This worked example follows a nanobody, a small single-domain antibody fragment, as changes are made to the face it presents to a bacterial YCII-related domain-containing protein. Every structure and every effect on binding described here was computed with a structure prediction model; none was measured. Residues are numbered sequentially along each chain, not by an antibody numbering scheme.

The target's sequence: MQFIVIGRDGTDEGAMARRQAVRDNHLALAQKLKAEGKMLYAAALLDEEERMVGSAMFMEFEDRAALDAWLDVEPYIIGDVWRDIEVTQCKIPSFIKP

The starting nanobody's sequence: DVQLVESGGGSVQAGGSLRLSCAASGRTDSIHLSAWFRQAPGKEREFVVAIARDRGRISYADSVKGRFTISVDNAKDTVYLQMNSLKPEDTAVYYCAALVTNPDGTRYKYYWGLGTQVTVSS

A model of the two together, with the target as the first chain:
């Protein structure tokens, strides 16, 4: 099953500091998920000043339970970086999929 | 929606113990993750511990591992934080948090309690 996951950061003054505090842990998990074929693409969302305000990911899991298991341990969730998370099931055309 | 109310905060000597409670009401069957955060004066709010409600996976911050224990009473919709071997550095406002999913599973949002003060004197 394929999903688009969009996490939006908090808008308070401490939001960037919280993102920086857990970024190494987030990237370590992301590298593992990419190696397992579960994180297909990821990008930081930028505002007009090119500051990071969120994340967008194309994810692939066996089922919804496997996605929820990822959300249980995601450093940007545990670290209060993403305060609003949207999950949309999708289908990536085979010639587009990496 | 979910409402969270913390209790059990107070003052204690270093080396002492406290137990915090977080009573949840509303759509409590939609809680994906229960967590404790804390904020010391002049510092950013920081993660303490989280428990995945359906899978039971627990994640502790390194600074509290071995001293703090999270538990859940599903019958009371209450999450507990047992804090042992308390240090002056543990002095903070402690916040209960819940990551809650909407009914169709397309959105997750954090809900927060108002916090309870914990003061640890040397």
């Amino acid at each position: 099953m394929q999903f688009i996951v969009i996490g939006r950061d908090g808008t308070d003054e401490g939001a960037m500091a919280r993102r920086q505090a857990v970024r190494d842990n987030h990237l370590a998990l992301a590298q593992k998920l990419k190696a397992e074929g579960k994180m297909l693409y990821a990008a930081a969302l930028l505002d007009e000043e090119e500051r990071m305000v969120g994340s967008a990911m194309f994810m692939e899991f066996e089922d919804r339970a496997a996605l929820d298991a990822w959300l249980d341990v995601e450093p940007y969730i545990i670290g209060d970086v993403w305060r609003d998370i949207e999950v949309t099931q999708c289908k990536i055309p085979s010639f587009i999929k990496p | 929606d979910v409402q969270l109310v913390e209790s059990g905060g107070g003052s204690v000597q270093a080396g002492g113990s406290l137990r915090l409670s977080c009573a949840a009401s509303g759509r409590t069957d939609s809680i994906h993750l229960s967590a404790w955060f804390r904020q010391a004066p002049g510092k950013e709010r920081e993660f303490v511990v989280a428990i995945a409600r359906d899978r039971g996976r627990i994640s502790y911050a390194d600074s509290v591992k071995g001293r703090f224990t999270i538990s859940v009473d599903n019958a009371k919709d209450t999450v507990y934080l047992q804090m042992n071997s308390l240090k002056p550095e543990d002095t903070a406002v402690y916040y209960c948090a819940a990551l809650v999913t909407n009914p169709d599973g397309t959105r997750y949002k954090y809900y927060w309690g108002l916090g309870t003060q914990v003061t640890v004197s040397s």

The binder sat across two target helices, an adjoining loop and the edge of a strand. Its third loop, CDR3, ran beside the strand: the backbones of binder Thr106 and Tyr108 hydrogen-bonded with those of target Val87 and Ile85, while binder Arg107 formed a salt bridge with target Asp84. The Tyr108 side chain packed on target Leu71, Ile85 and Val87, and Tyr110 lay against target Ile77. The first two loops, CDR1 and CDR2, covered the helix carrying Asp68 and Asp72. There, binder His32 hydrogen-bonded to Asp72 and Arg55 formed a salt bridge with it. Framework residues Phe37, Phe47 and Trp112 packed around target Ile78 and Asp80. This design was the first reference, the version against which a change is judged.

The first step made one change in CDR3, Tyr108 to Phe. Here is my read on it: probably no real difference in predicted affinity, so the reference stayed as it was. Tyr108 had hydrogen-bonded to target Arg64 and Asp68, and Phe108 could not. It kept the packing on target Leu71, Ile85 and Val87, and the backbone bond with Ile85. The ring probably mattered more here than the hydroxyl.

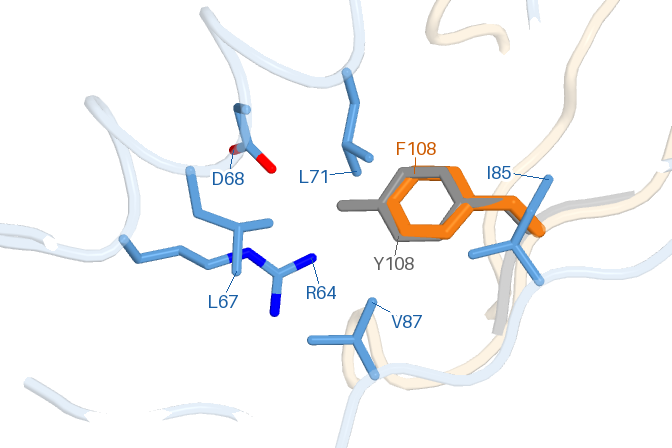
Tyr108 to Phe, with the old side chain in gray, the new one in orange and target residues, including Arg64, Asp68, Leu71, Ile85 and Val87, in blue. Here and below, any dashes link polar atoms that lie close in one sampled model; the text goes by what most predictions agree on, which may be fewer bonds.

The second step combined Arg57 to Asn in CDR2 with Thr106 to Phe and Arg107 to Lys in CDR3. The predicted binding outcome, with the reference as the point of comparison, was a loss, and none of the three was kept. Asn57 made only faint contact with target Asp72 and Val73, where Arg57 had packed on Val73. Phe106 kept the backbone bond with target Val87 but added no side-chain contact. Lys107 exchanged the salt bridge with target Asp84 for one with Glu86. The contacts do not show which change did the harm.

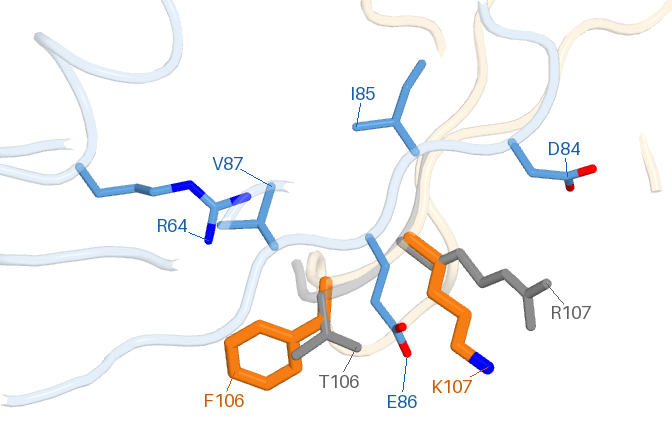
Thr106 to Phe and Arg107 to Lys, shown with target Arg64, Asp84, Ile85, Glu86 and Val87.

The third step joined His32 to Phe in CDR1, Arg57 to Asp in CDR2 and Arg107 to Trp in CDR3. Summed up in a word, the predicted effect was "worse", and the reference was unchanged. Phe32 packed on target Asp68, Leu71 and Asp72 but lost the hydrogen bond to Asp72. Asp57 came close to target Asp72, and Trp107 gave up the salt bridge with target Asp84 for slight contact. Repulsion between the two aspartates may have contributed, though the changes were not separated.

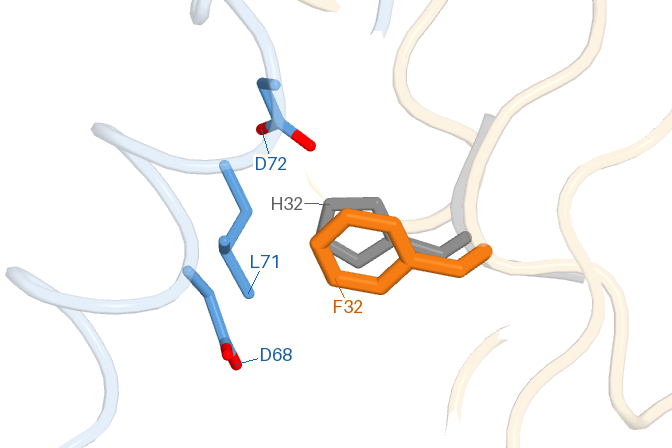
His32 to Phe, shown with target Asp68, Leu71 and Asp72.

The fourth step made a single change near the end of CDR3, Tyr110 to Arg. My read is a probable gain in predicted affinity, and Arg110 was carried into the new reference. Tyr110 had packed on target Ile77 and hydrogen-bonded to its backbone. Arg110 kept that bond and gave up the packing, but added contact and a salt bridge with target Asp80. The likely reason is charge: a positive side chain suits an acidic neighbor.

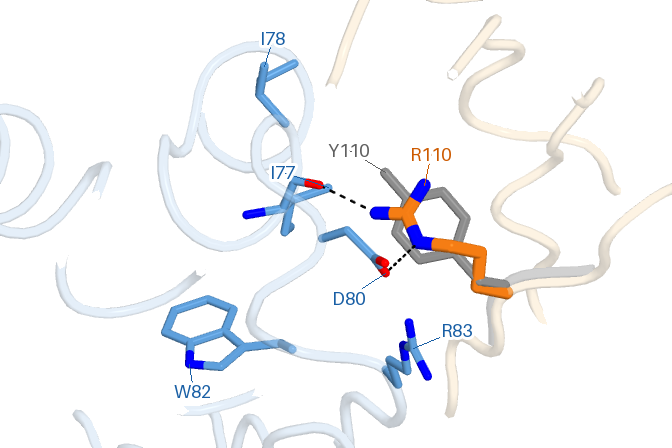
Tyr110 to Arg, shown with target Ile77, Ile78, Asp80, Trp82 and Arg83.

The fifth step changed Arg55 to Lys in CDR2. Compared with the reference, the predicted outcome was a loss, so Arg55 stayed. It had packed on target Asp68, Ala69 and Asp72 and formed a salt bridge with Asp72; Lys55 held no steady contact with the target. Since lysine is also positive, charge alone was apparently not enough. Arginine's larger head group probably helped it hold this surface.

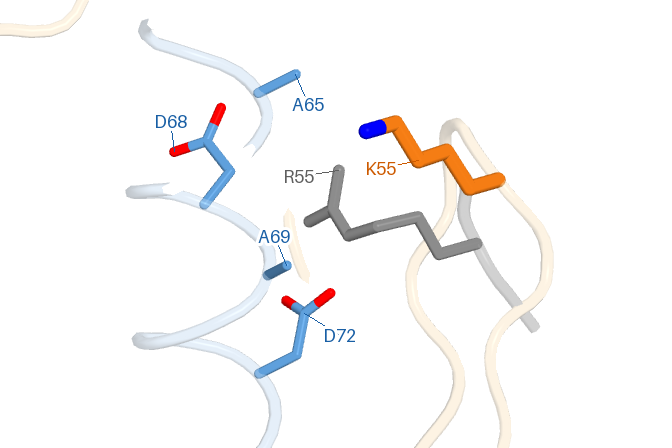
Arg55 to Lys, shown with target Ala65, Asp68, Ala69 and Asp72.

The sixth step paired Arg55 to His in CDR2 with Gly105 to Pro in CDR3. In a word, the prediction was "worse", and by a large margin; neither change was kept. His55 only grazed target Asp72, losing the salt bridge and the packing. Pro105 lost the hydrogen bond that the Gly105 backbone had made to target Arg64. Both losses may have contributed, and this pairing cannot divide the blame.

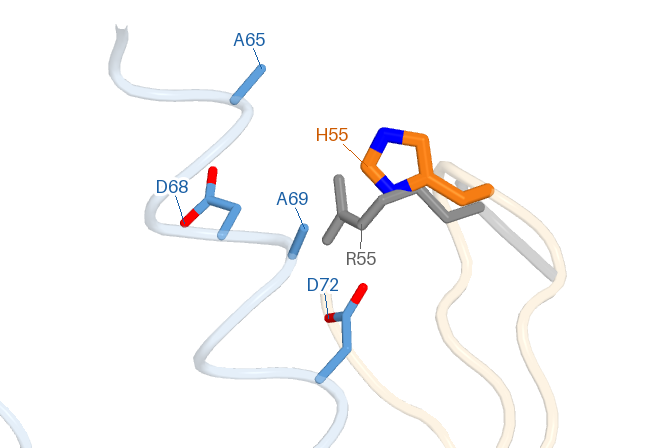
Arg55 to His, shown with target Ala65, Asp68, Ala69 and Asp72.

The seventh step changed His32 to Tyr in CDR1. My read is that it probably made no real difference to predicted affinity, and His32 remained in the reference. His32 had packed on target Asp68 and hydrogen-bonded to Asp72. Tyr32 hydrogen-bonded to Asp68 instead and added packing on Leu71, while binder Tyr108 lost its own bond to Asp68. The gains and losses probably came close to canceling.

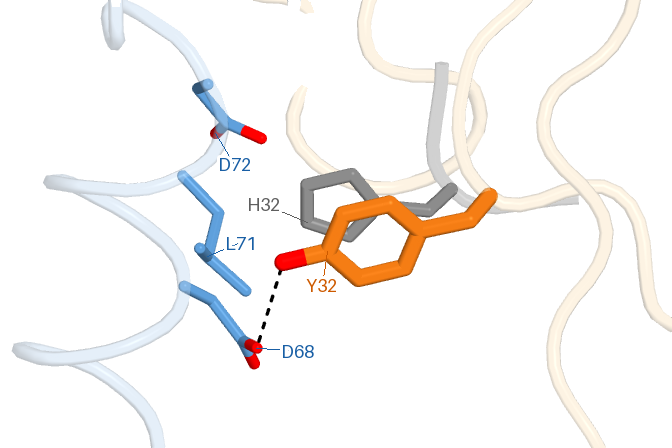
His32 to Tyr, shown with target Asp68, Leu71 and Asp72.

The eighth step combined Ala52 to Gln in CDR2 with Tyr108 to Asp and Arg110 to Gln in CDR3. Against the reference, the predicted outcome was a large loss, and all three were dropped. The model could not place this variant on the target with confidence, so its new contacts cannot be read. What the reference stood to lose is clear: the aromatic packing of Tyr108 and the salt bridge from Arg110 to target Asp80. Replacing a ring with a charged side chain beside target Leu71, Ile85 and Val87 is a plausible part of the problem.

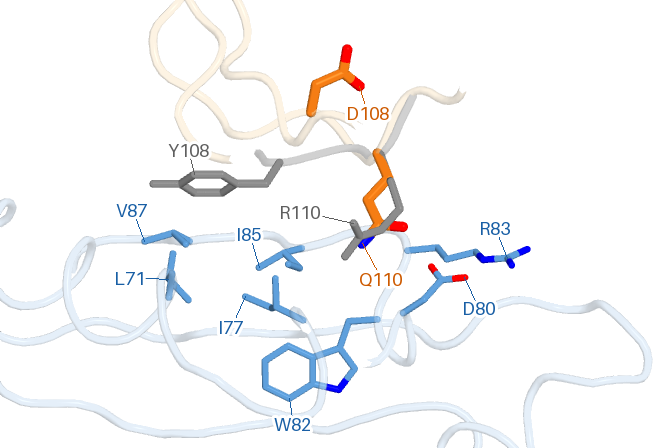
Tyr108 to Asp and Arg110 to Gln, with the variant laid onto the earlier design's pose, near target Leu71, Ile77, Asp80, Trp82, Arg83, Ile85 and Val87.

The ninth step changed the same positions differently: Ala52 to Gly, Tyr108 to Ile and Arg110 to Lys. In a word, the prediction was "worse", and the reference stood. Lys110 kept both the salt bridge with target Asp80 and the bond to the backbone of Ile77. Ile108 kept its backbone bond with target Ile85 but lost the side-chain packing, and Gly52 made little contact with Asp72. Elsewhere, binder Arg55 lost its salt bridge with target Asp72. The loss of the ring at 108 may have mattered, but it was not tested alone.

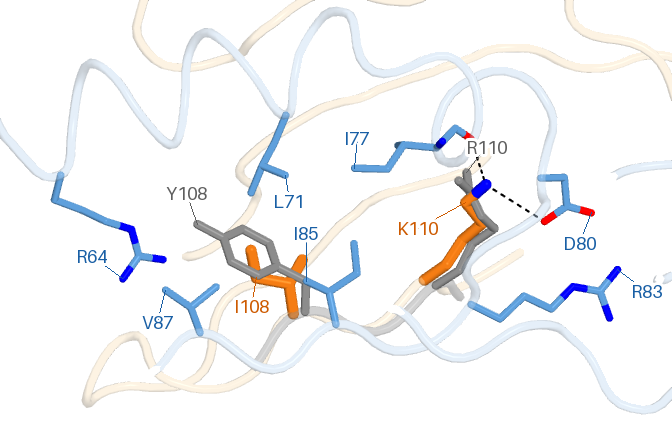
Tyr108 to Ile and Arg110 to Lys, shown with target Arg64, Leu71, Ile77, Asp80, Arg83, Ile85 and Val87.

The tenth step joined Leu33 to Phe in CDR1, Ala50 to Lys in CDR2 and Leu99 to Phe in CDR3. My read is a probable loss in predicted affinity, and a large one; nothing was carried forward. Yet local contacts increased: Phe33 packed on target Ile77, Lys50 hydrogen-bonded to the backbone of Asp72, and Phe99 packed on Ile77 as well as Ile85. Meanwhile, binder Ala52 and Arg57 lost their packing on Asp72 and Val73. The added bulk may have disturbed the fit, but these contacts do not explain so large a drop.

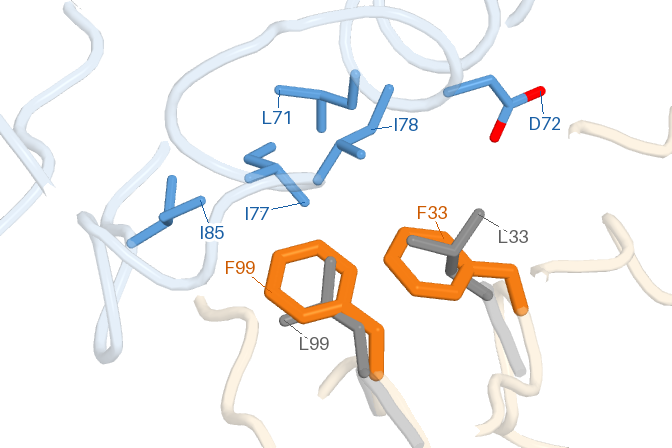
Leu99 to Phe and Leu33 to Phe, shown with target Leu71, Asp72, Ile77, Ile78 and Ile85.

The eleventh step paired His32 to Tyr in CDR1 with Arg57 to Thr in CDR2. Against the reference, the predicted outcome was a wash, and neither change was adopted. Tyr32 hydrogen-bonded to target Asp72 and to the backbone of Asp68, and packed on Leu71. Thr57 touched Asp72 and Val73 only lightly, and binder Tyr108 again lost its bond to Asp68. Arg57's packing on Val73 was probably worth little, since giving it up in this pair carried no visible cost.

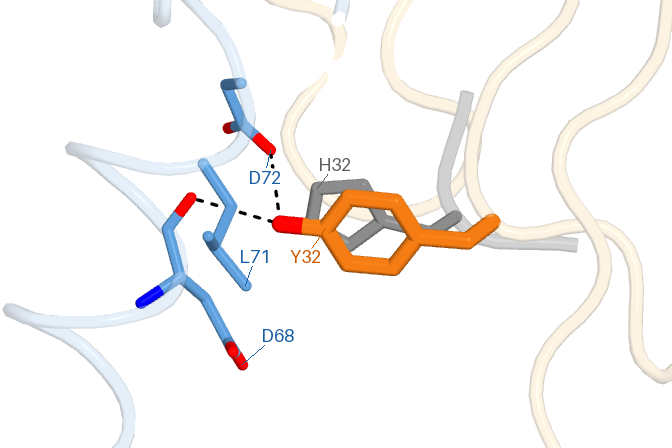
His32 to Tyr, shown in this variant with target Asp68, Leu71 and Asp72.

The twelfth step made three changes in CDR3: Gly105 to Val, Thr106 to Tyr and Arg110 to Lys. In a word, the prediction was "worse", by a wide margin, and the reference did not move. Val105 lost the backbone hydrogen bond to target Arg64. Tyr106 added a hydrogen bond to that same arginine and packed on it and on Val87. Lys110 kept the salt bridge with Asp80 and gained contact with Arg83, including a backbone bond. So much new contact does not square with the result, and the cause remains open.

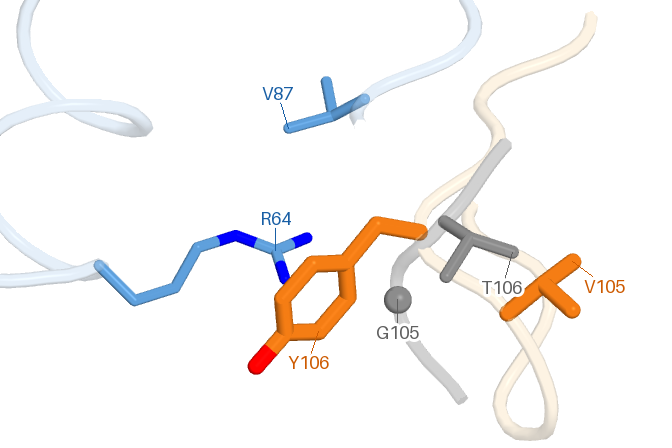
Thr106 to Tyr and Gly105 to Val, shown with target Arg64 and Val87.

The thirteenth step combined His32 to Tyr in CDR1 with Lys109 to Arg and Arg110 to Lys in CDR3. My read is probably no real difference in predicted affinity, and the reference was retained. Tyr32 again bonded to target Asp68 and packed on Leu71, at the expense of Tyr108's bond to Asp68. Arg109 lost Lys109's packing on target Asp84, but Lys110 preserved the salt bridge with Asp80. That shared positive charge probably explains why lysine was tolerated at 110 here.

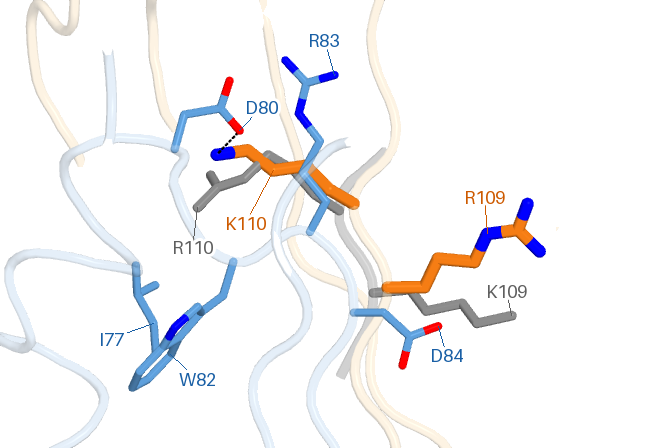
Arg110 to Lys and Lys109 to Arg, shown with target Ile77, Asp80, Trp82, Arg83 and Asp84.

The fourteenth step paired Ala52 to Val in CDR2 with Lys109 to Arg in CDR3. Compared with the reference, the predicted outcome was a loss, and both changes were left behind. Val52 still packed on target Asp72, and Arg109 now formed a salt bridge with Asp84. Binder His32, however, lost its packing on target Asp68. That is a modest change beside a new salt bridge, so the contacts leave the result largely unexplained.

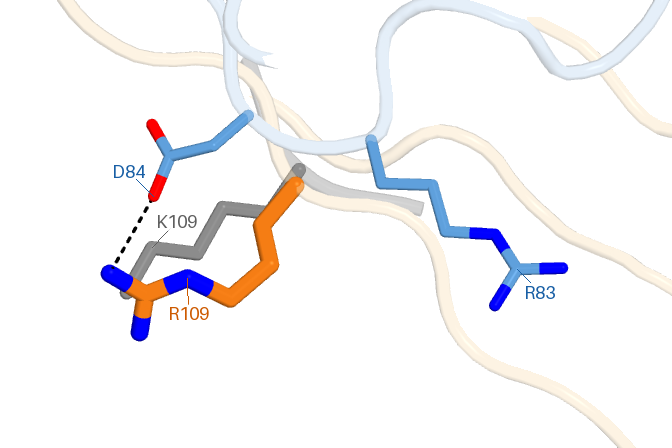
Lys109 to Arg, shown with target Arg83 and Asp84.

The fifteenth step joined Arg55 to Tyr in CDR2 with Arg107 to Asn and Arg110 to His in CDR3. In a word, the prediction was "worse", again by a large margin, and all three were discarded. Tyr55 lost the salt bridge with target Asp72, Asn107 replaced salt bridges to Asp84 and Glu86 with hydrogen bonds to Asp84 and the backbone of Ile85, and His110 packed on Ile77 without reaching Asp80. Losing so much positive charge opposite acidic residues is the likely reason, though the shares cannot be separated.

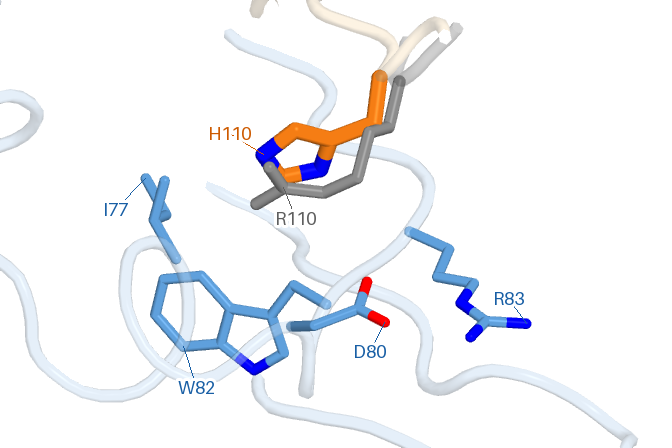
Arg110 to His, shown with target Ile77, Asp80, Trp82 and Arg83.

The sixteenth step combined Arg57 to Thr in CDR2 with Tyr108 to Phe in CDR3. My read is a probable gain in predicted affinity, and both changes entered the new reference. Thr57 touched target Asp72 and Val73 lightly in place of Arg57's packing on Val73. Phe108 kept the ring packing on Leu71, Ile85 and Val87 and the backbone bond with Ile85, without the hydrogen bonds to Arg64 and Asp68. No contact was gained, so the contacts do not explain the improvement, and the credit belongs to the pair.

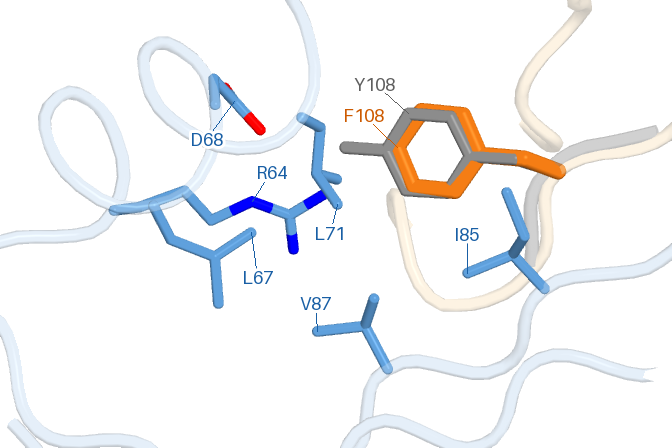
Tyr108 to Phe, shown in this variant with target Arg64, Leu67, Asp68, Leu71, Ile85 and Val87.

The seventeenth step paired Leu33 to Gly in CDR1 with Thr57 to Ile in CDR2. Against the new reference, the predicted outcome was a large loss, and neither change was kept. Leu33 had made light contact with target Asp72, Ile77 and Ile78; Gly33 made none that was steady, and nor did Ile57. Binder Leu99 also lost its packing on target Ile85, and Arg110 its packing on Asp80. Removing the side chain at 33 probably left a gap, but Ile57 may share the blame.

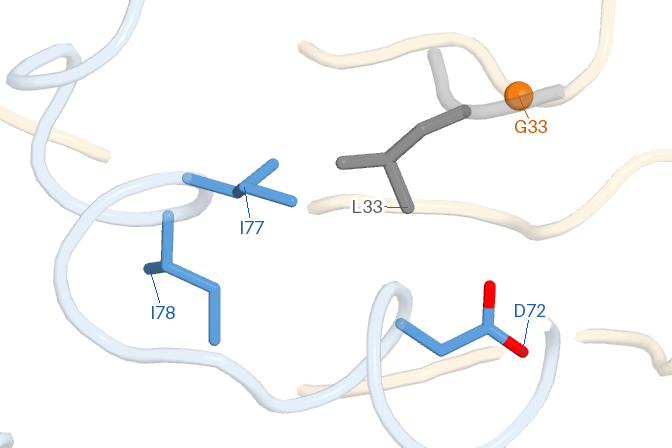
Leu33 to Gly, shown with target Asp72, Ile77 and Ile78.

The eighteenth step joined His32 to Tyr and Leu33 to Met in CDR1 with Thr101 to Val in CDR3. In a word, the prediction was "better", and all three changes were carried forward. Tyr32 hydrogen-bonded to target Asp68, through both its side chain and its backbone, and packed on Leu71. Met33 packed on Asp72 and Ile77, where Leu33 had made only light contact. Binder Thr57 gained packing on Asp72 and a hydrogen bond to it, while residue 101 had no steady contact before or after. The fuller contact around Asp72 is a likely contributor, but no single change can claim the gain.

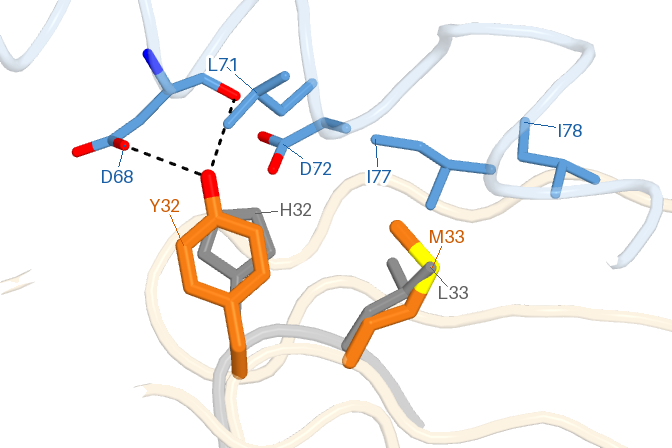
His32 to Tyr and Leu33 to Met, shown with target Asp68, Leu71, Asp72, Ile77 and Ile78.

That last reference was the best design overall, predicted to bind far better than the start. It carries Tyr32, Met33, Thr57, Val101, Phe108 and Arg110.

The final nanobody's sequence: DVQLVESGGGSVQAGGSLRLSCAASGRTDSIYMSAWFRQAPGKEREFVVAIARDRGTISYADSVKGRFTISVDNAKDTVYLQMNSLKPEDTAVYYCAALVVNPDGTRFKRYWGLGTQVTVSS

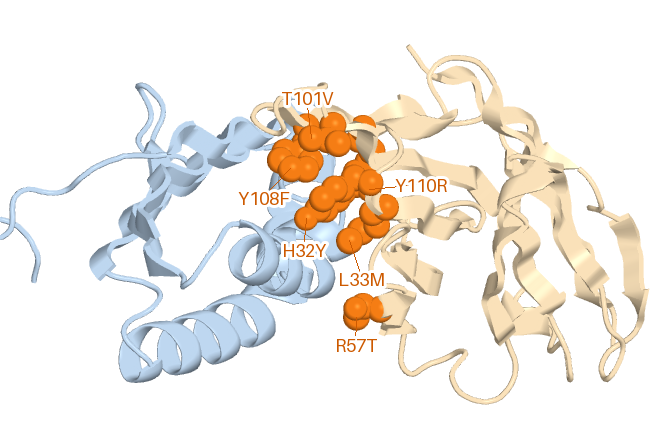
The whole final complex, with the target in pale blue, the binder in pale orange and the side chains that differ from the start as orange spheres.

What does this target want from a binder? The predictions favor positive side chains opposite its acidic patches. At binder position 55, arginine is the clearest need: lysine lost ground on its own, and histidine and tyrosine did so in company. Position 110 favors a positive charge near target Asp80. Arginine improved on tyrosine there, and lysine kept the salt bridge, with results that depended on its companions. Arg107 belongs to the same pattern, facing Asp84 and Glu86, although its replacements were never tested alone.

Position 108 favors an aromatic ring against target Leu71, Ile85 and Val87. Phenylalanine served as well as tyrosine, whereas isoleucine and aspartate appeared only in losing combinations. At 32, tyrosine matched histidine by itself and formed part of the final gain. Position 33 seems to suit a flexible, medium-sized hydrophobic side chain such as methionine, with glycine and phenylalanine both found in poor combinations. Position 57 accepts a small polar threonine beside Asp72.

The predictions advise caution with Gly105, whose backbone meets target Arg64, and with Ala52, since every variant that changed either one lost ground, always alongside other changes. They also advise against placing acidic side chains near Asp68 and Asp72, and against counting contacts alone: several variants gained contacts and were still predicted to bind less well.